Researcher: The surface this nanobody covers is a mostly helical patch on a bacterial GIY-YIG nuclease family protein, where tryptophans and leucines lie among charged residues.

The target sequence is: MPDHSYWVYIVASGPCGWLYIGMTNDLVRRIGEHKHGQIDGYSRERGTDRLVWYEHHRYVDQAILREKRIKRWLRTWKFALIEESNPHWADLYGDLLAGGSAARSA

The starting nanobody is: EVQLVESGGGLVQPGGSLTLSCAASGSDFSKLVMAWYRQAPGKKRELVAGITNKGATEYMDSVKGRFTISRDNAKNSVYLQMNSLRAEDTAVYYCAALHLLSLGDPYWGQGTLVTVSS

How do they meet?

Modeller: Every structure and every verdict on binding here comes from computation, not from measurement. Numbering is sequential along each chain, with no antibody scheme.

In the binder's CDR1, K31 forms a salt bridge with target E84, and V33 rests on W77. Framework L47 covers target L74. In CDR2, T52 meets target T76 and A80, and E58 hydrogen-bonds to T76. In CDR3, L98 lies against target W73 and W77, L100 against A80 and L81, and D105 pairs with R69. This design is the current lead until a mutant outranks it.

Researcher: What does V33M do in CDR1?

Modeller: It ranks worse. Valine sits against target W77, while the methionine mutant has no reliable predicted placement. A longer, more flexible side chain may fit poorly beside that ring.

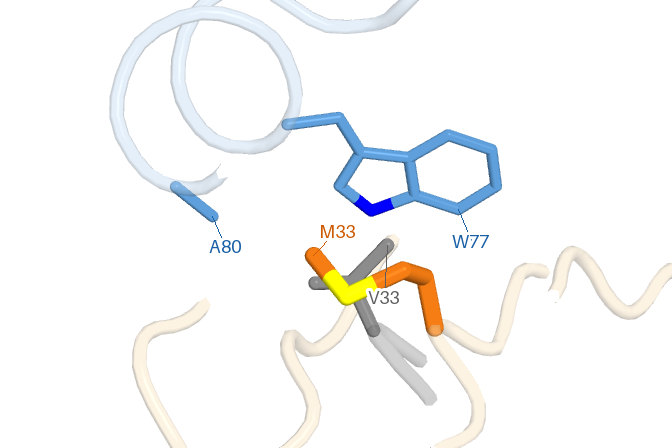
V33M is shown with target W77 and A80, with the old side chain gray, the new one orange and target residues blue. Here and below, any dashes link polar atoms that lie close in one sampled model; only those that persist from model to model count as bonds in the text.

Researcher: And E58H in CDR2?

Modeller: This also ranks worse. Glutamate both touches and hydrogen-bonds to target T76. With histidine the complex is too uncertain to read, though a shorter, mostly neutral side chain plausibly cannot reproduce that bond.

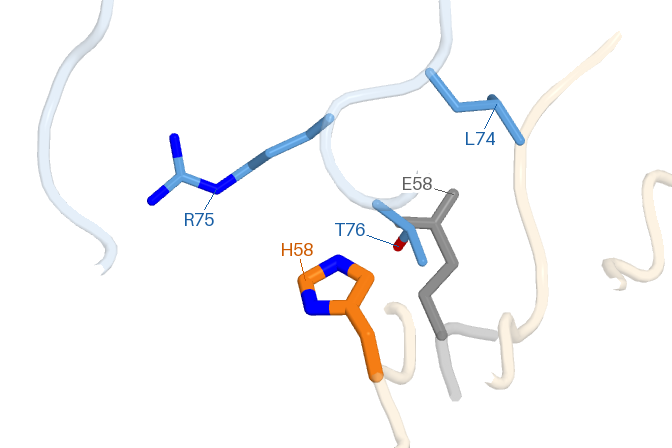
E58H is shown with target L74, R75 and T76.

Researcher: How about I51W/E58T?

Modeller: The pair ranks worse than the current lead. Binder I51 only grazes target W77, whereas E58 bonds to T76, and the mutant settles into no clear arrangement. Either tryptophan's bulk or threonine's short reach could be responsible.

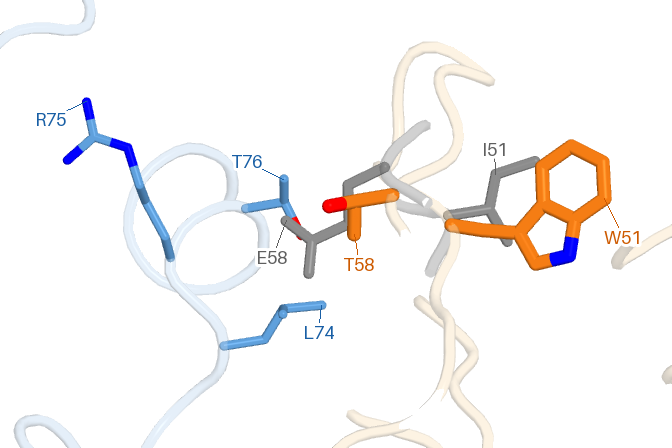
I51W/E58T is shown with target L74, R75 and T76.

Researcher: What happens with K31L/V33Y?

Modeller: It ranks worse, and its contacts cannot be trusted. Leucine lacks the charge that pairs K31 with target E84, and tyrosine puts a large ring where valine meets target W77. The two effects cannot be separated.

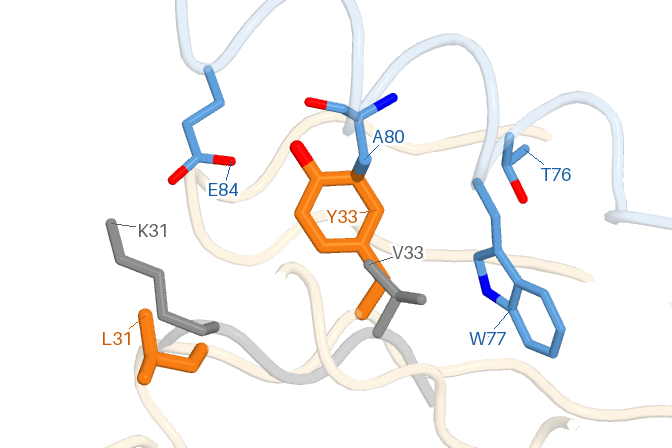
K31L/V33Y is shown with target T76, W77, A80 and E84.

Researcher: In CDR3, what about S102F?

Modeller: That mutant ranks worse, with no dependable pose. Serine bonds to target R66 through its backbone, which phenylalanine could in principle also do, so the contacts leave the result unexplained.

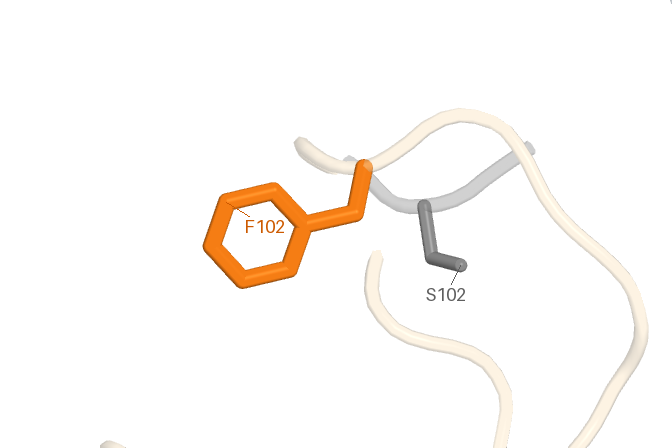
S102F is shown with no target residue near enough to draw.

Researcher: And L98V/L103R, in the same loop?

Modeller: It ranks better and becomes the current lead. Valine keeps leucine's contacts with target W73 and W77. At binder position 103, leucine lies against target R66 and A106, while arginine reaches a strand of the target. There it forms a salt bridge with E55 and hydrogen-bonds to H57 and the backbone of H56, keeping its own backbone bond to R69.

Binder N53 also gains a hydrogen bond to target E84, and L100 now touches that residue. Arginine's length and charge seem well suited to the polar strand, although this mutant cannot divide the credit between its substitutions.

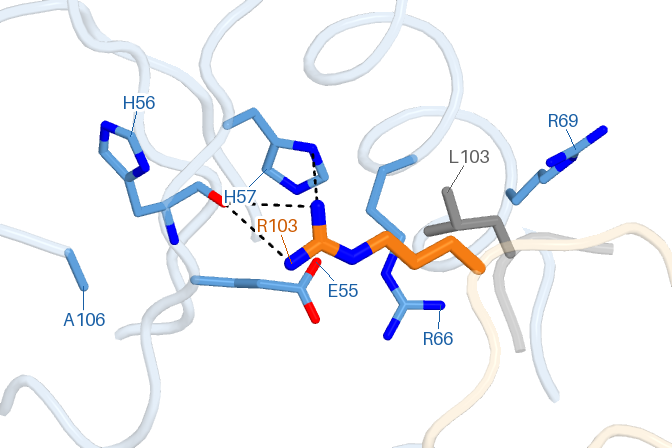
L103R is shown with target E55, H56, H57, R66, R69 and A106.

Researcher: With those two carried forward, what does G104K do?

Modeller: It ranks about the same and is not kept. Glycine and lysine both merely brush target R69, so the added side chain finds no real partner.

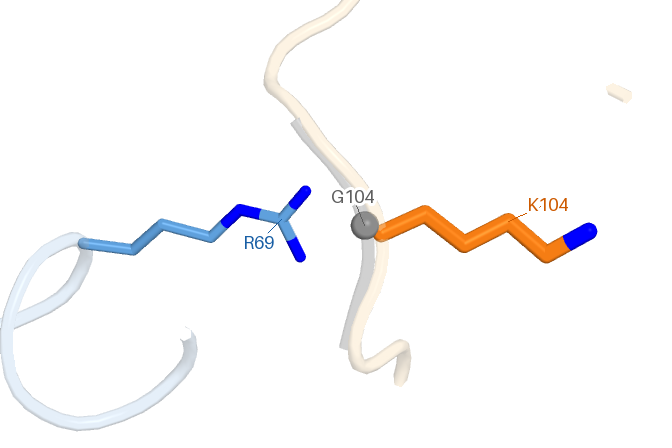
G104K is shown with target R69.

Researcher: And K31R, back in CDR1?

Modeller: The ranking is essentially unchanged, so lysine stays. Both residues form the salt bridge with target E84, suggesting that either positive side chain serves. Elsewhere, binder E58 loses its close packing with target T76.

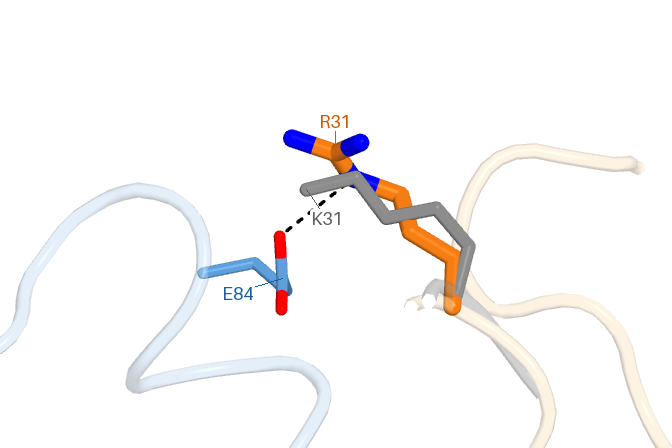
K31R is shown with target E84.

Researcher: How does L100V fare in CDR3?

Modeller: It ranks far worse. In the current lead, this leucine nestles among target W73, A80, L81 and E84. The valine mutant cannot be placed reliably. Valine is also hydrophobic, but it is shorter and branches next to the backbone, so it probably cannot fill the same space.

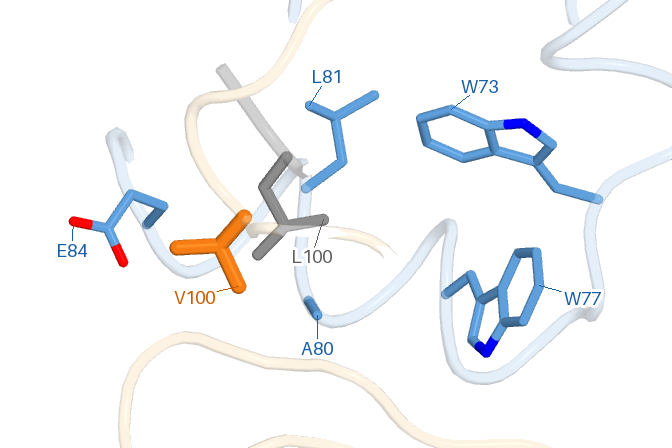
L100V is shown with target W73, W77, A80, L81 and E84.

Researcher: What about V33I?

Modeller: This one ranks better and joins the current lead. Isoleucine rests on target W77 as valine does. Around it, binder L47 gains contact with W77 and binder A56 with T76. In exchange, V98 leaves W77, and N53 and L100 lose their contacts with target E84.

Given the methionine result, the position appears to accept a little more volume if it keeps valine's branched shape.

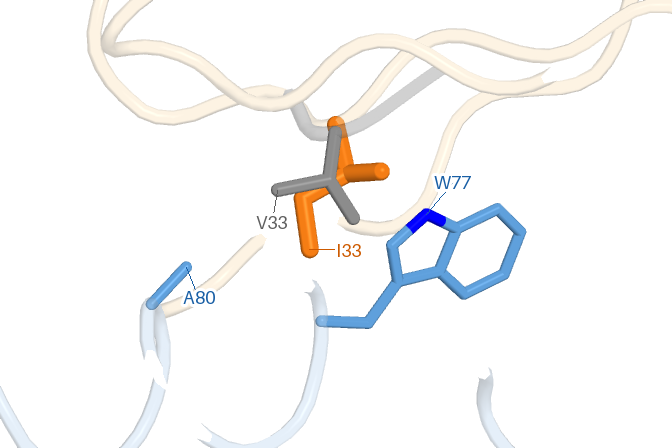
V33I is shown with target W77 and A80.

Researcher: What comes of T52V/R103Y?

Modeller: It ranks worse. Valine preserves threonine's contacts with target T76, W77 and A80. Tyrosine hydrogen-bonds to target H57 and touches R66 and A106, but gives up arginine's salt bridge with E55 and bond to the H56 backbone.

Binder N53 and L100 gain contacts, while A56 loses target T76. The missing arginine bonds are a likely cause, though neither substitution is isolated.

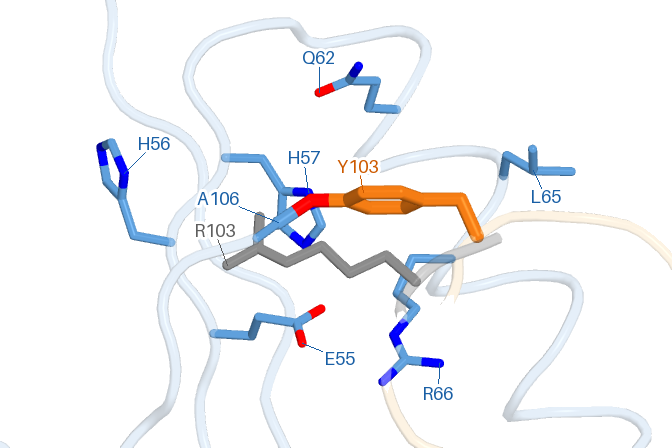
R103Y is shown with nearby target residues, including E55, H56, H57, R66 and A106.

Researcher: And T52E/E58H, both in CDR2?

Modeller: Together they rank far worse, leaving no credible pose. In the current lead, T52 lies against target T76, W77 and A80, while E58 touches L74 and bonds to both the side chain and backbone of T76. A charge in that snug site and the loss of those bonds could each hurt.

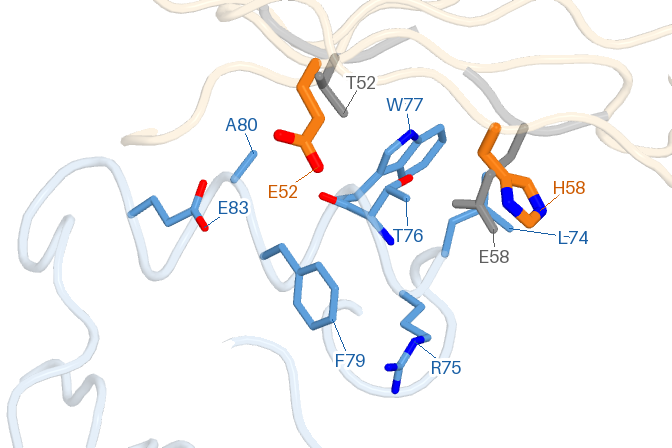
T52E/E58H is shown with nearby target residues, including L74, T76, W77 and A80.

Researcher: What does P106L do in CDR3?

Modeller: It ranks better and is carried forward. Neither proline nor leucine holds a lasting contact with the target, so direct contacts do not explain the gain. Elsewhere, binder I33 picks up target A80, and V98 regains W77. Removing proline's backbone constraint may let the loop settle differently.

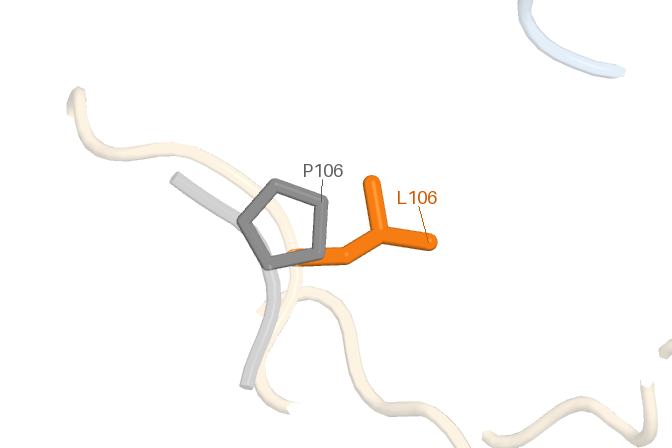
P106L is shown with no target residue near enough to draw.

Researcher: How does A56S/E58N compare?

Modeller: It ranks far worse than the current lead. Serine loses alanine's contact with target T76. Asparagine still touches target L74 but loses glutamate's packing and hydrogen bonds at T76.

Farther away, binder R103 loses its salt bridge with target E55 and L101 its contact with E84, although N53 gains a bond to E84. Letting go of T76 seems costly, consistent with the other mutants that replace E58, but the serine may share the blame.

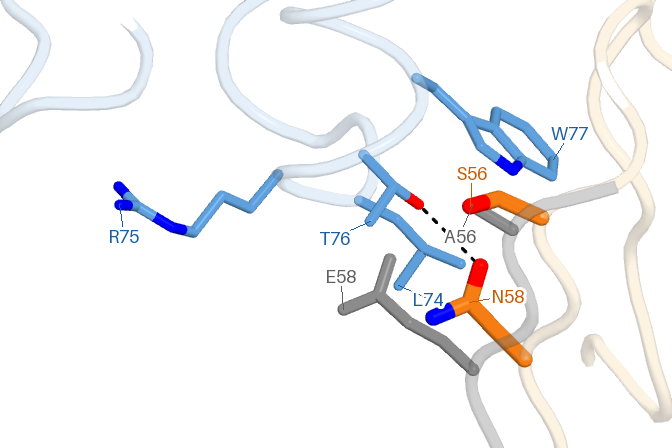
A56S/E58N is shown with target L74, R75, T76 and W77.

Researcher: What about K54I/R103F?

Modeller: Far worse is where it ranks. Binder position 54, in CDR2, hardly reaches target E83 as either lysine or isoleucine. Phenylalanine still leans on target H57, but cannot make arginine's bonds to E55 and the H56 backbone. That loss probably matters, though a cost from K54I cannot be excluded.

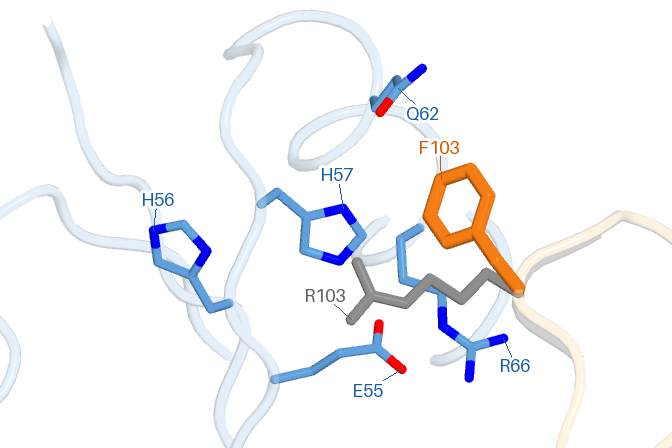
R103F is shown with target E55, H56, H57, Q62 and R66.

Researcher: And L100P?

Modeller: The proline mutant ranks far worse, and its position on the target is unresolved. Leucine covers target A80 and L81 in the current lead. Proline, like valine, lacks that reach, and it may also distort CDR3.

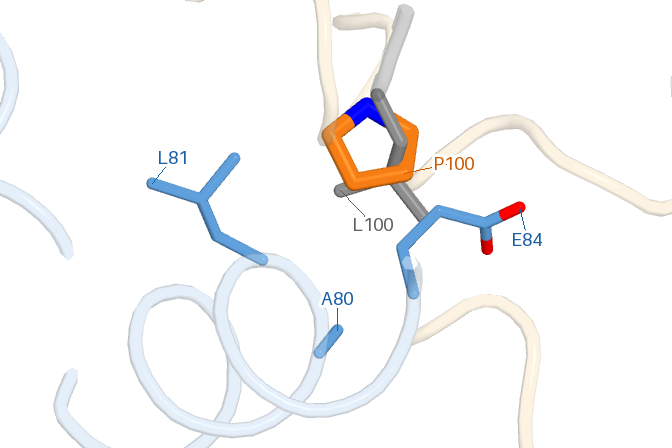
L100P is laid onto the earlier design's pose, with target A80, L81 and E84.

Researcher: What is the result for T52W?

Modeller: It ranks far worse. Threonine fits against T76 and A80 on the target helix, and no convincing complex emerges with tryptophan. The likeliest reading is that so large a ring has no room there.

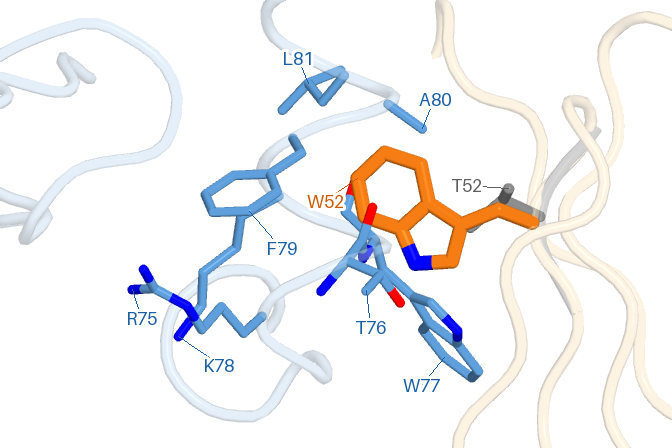
T52W is laid onto the earlier design's pose, with target residues R75 through L81.

Researcher: How does R103I do?

Modeller: It ranks worse. Isoleucine touches target H57 and R66, but the salt bridge with E55 and the bond to the H56 backbone disappear. Binder L101 also loses target E84. As a lone substitution, it supports the inference that hydrophobic contact at 103 does not replace arginine's polar bonds.

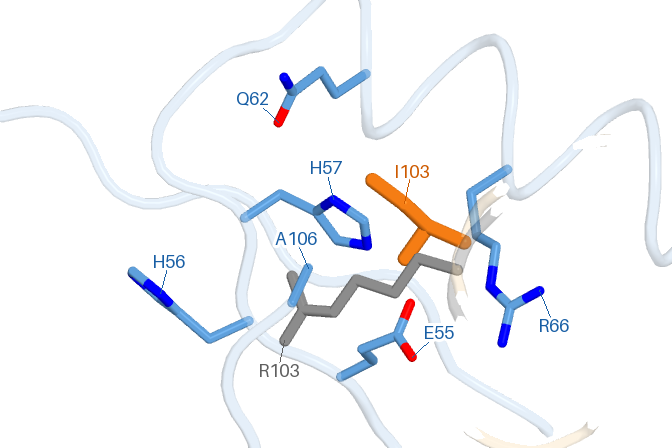
R103I is shown with nearby target residues, including E55, H56, H57 and R66.

Researcher: And G50A/L100I?

Modeller: That pair ranks far worse. In CDR2, alanine presses on target W77, which glycine only skims. Isoleucine gives up leucine's hold on target A80 and L81, instead touching E84 and bonding to R66 through its backbone.

Binder S102 and G104 gain backbone bonds to target R66 and W73, but I33 loses A80, and A35 and L47 lose W77. The new bonds apparently do not repay the lost hydrophobic packing, and either substitution could drive the shift.

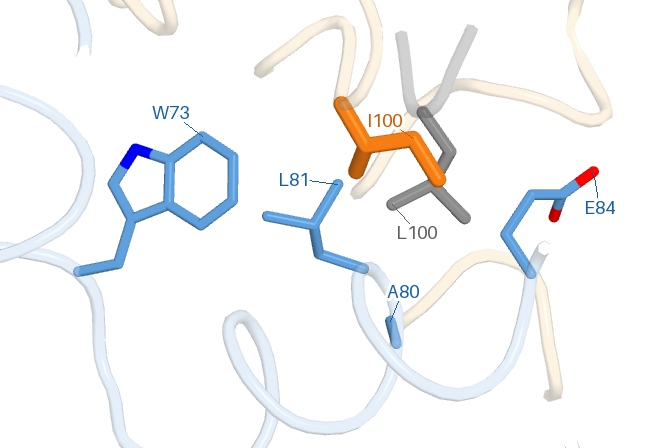
L100I is shown with target W73, A80, L81 and E84.

Researcher: Which design is best overall?

Modeller: The one carrying V33I/L98V/L103R/P106L. It ranks far better than the start, and its interface is predicted with confidence.

Its sequence is: EVQLVESGGGLVQPGGSLTLSCAASGSDFSKLIMAWYRQAPGKKRELVAGITNKGATEYMDSVKGRFTISRDNAKNSVYLQMNSLRAEDTAVYYCAAVHLLSRGDLYWGQGTLVTVSS

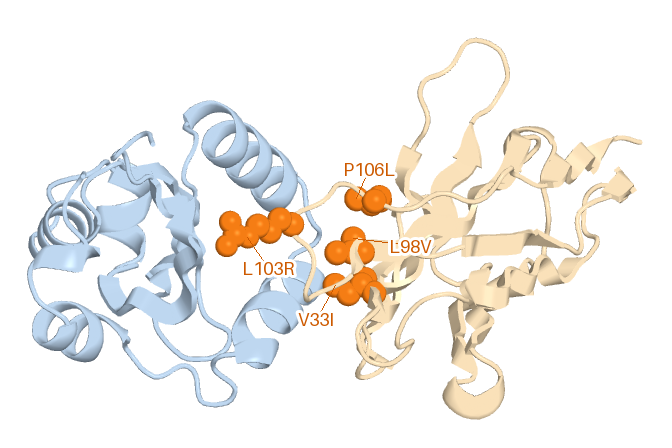
The whole final complex is shown with the target pale blue, the binder pale orange and the side chains of V33I/L98V/L103R/P106L as orange spheres.

Researcher: So what does this target want from a binder?

Modeller: The predictions favor closely fitted aliphatic side chains over the target's hydrophobic center. Binder I33, A35, L47 and V98 gather around target W77, and L100 covers A80 and L81. Shape appears to matter, with isoleucine preferred at 33 and leucine at 100. A compact residue such as threonine suits 52, and leucine outranks proline at 106 without steadily touching the target.

Around that center, they favor long, charged side chains: glutamate at 58 to hydrogen-bond with target T76, and arginine at 103 to reach target E55 and the H56 backbone. Lysine or arginine at 31 pairs with target E84. Binder D105 pairs with target R69, though no mutant tests it.

They disfavor methionine at 33, tryptophan at 52, valine or proline at 100, phenylalanine at 102, and giving up the glutamate at 58 or the arginine at 103.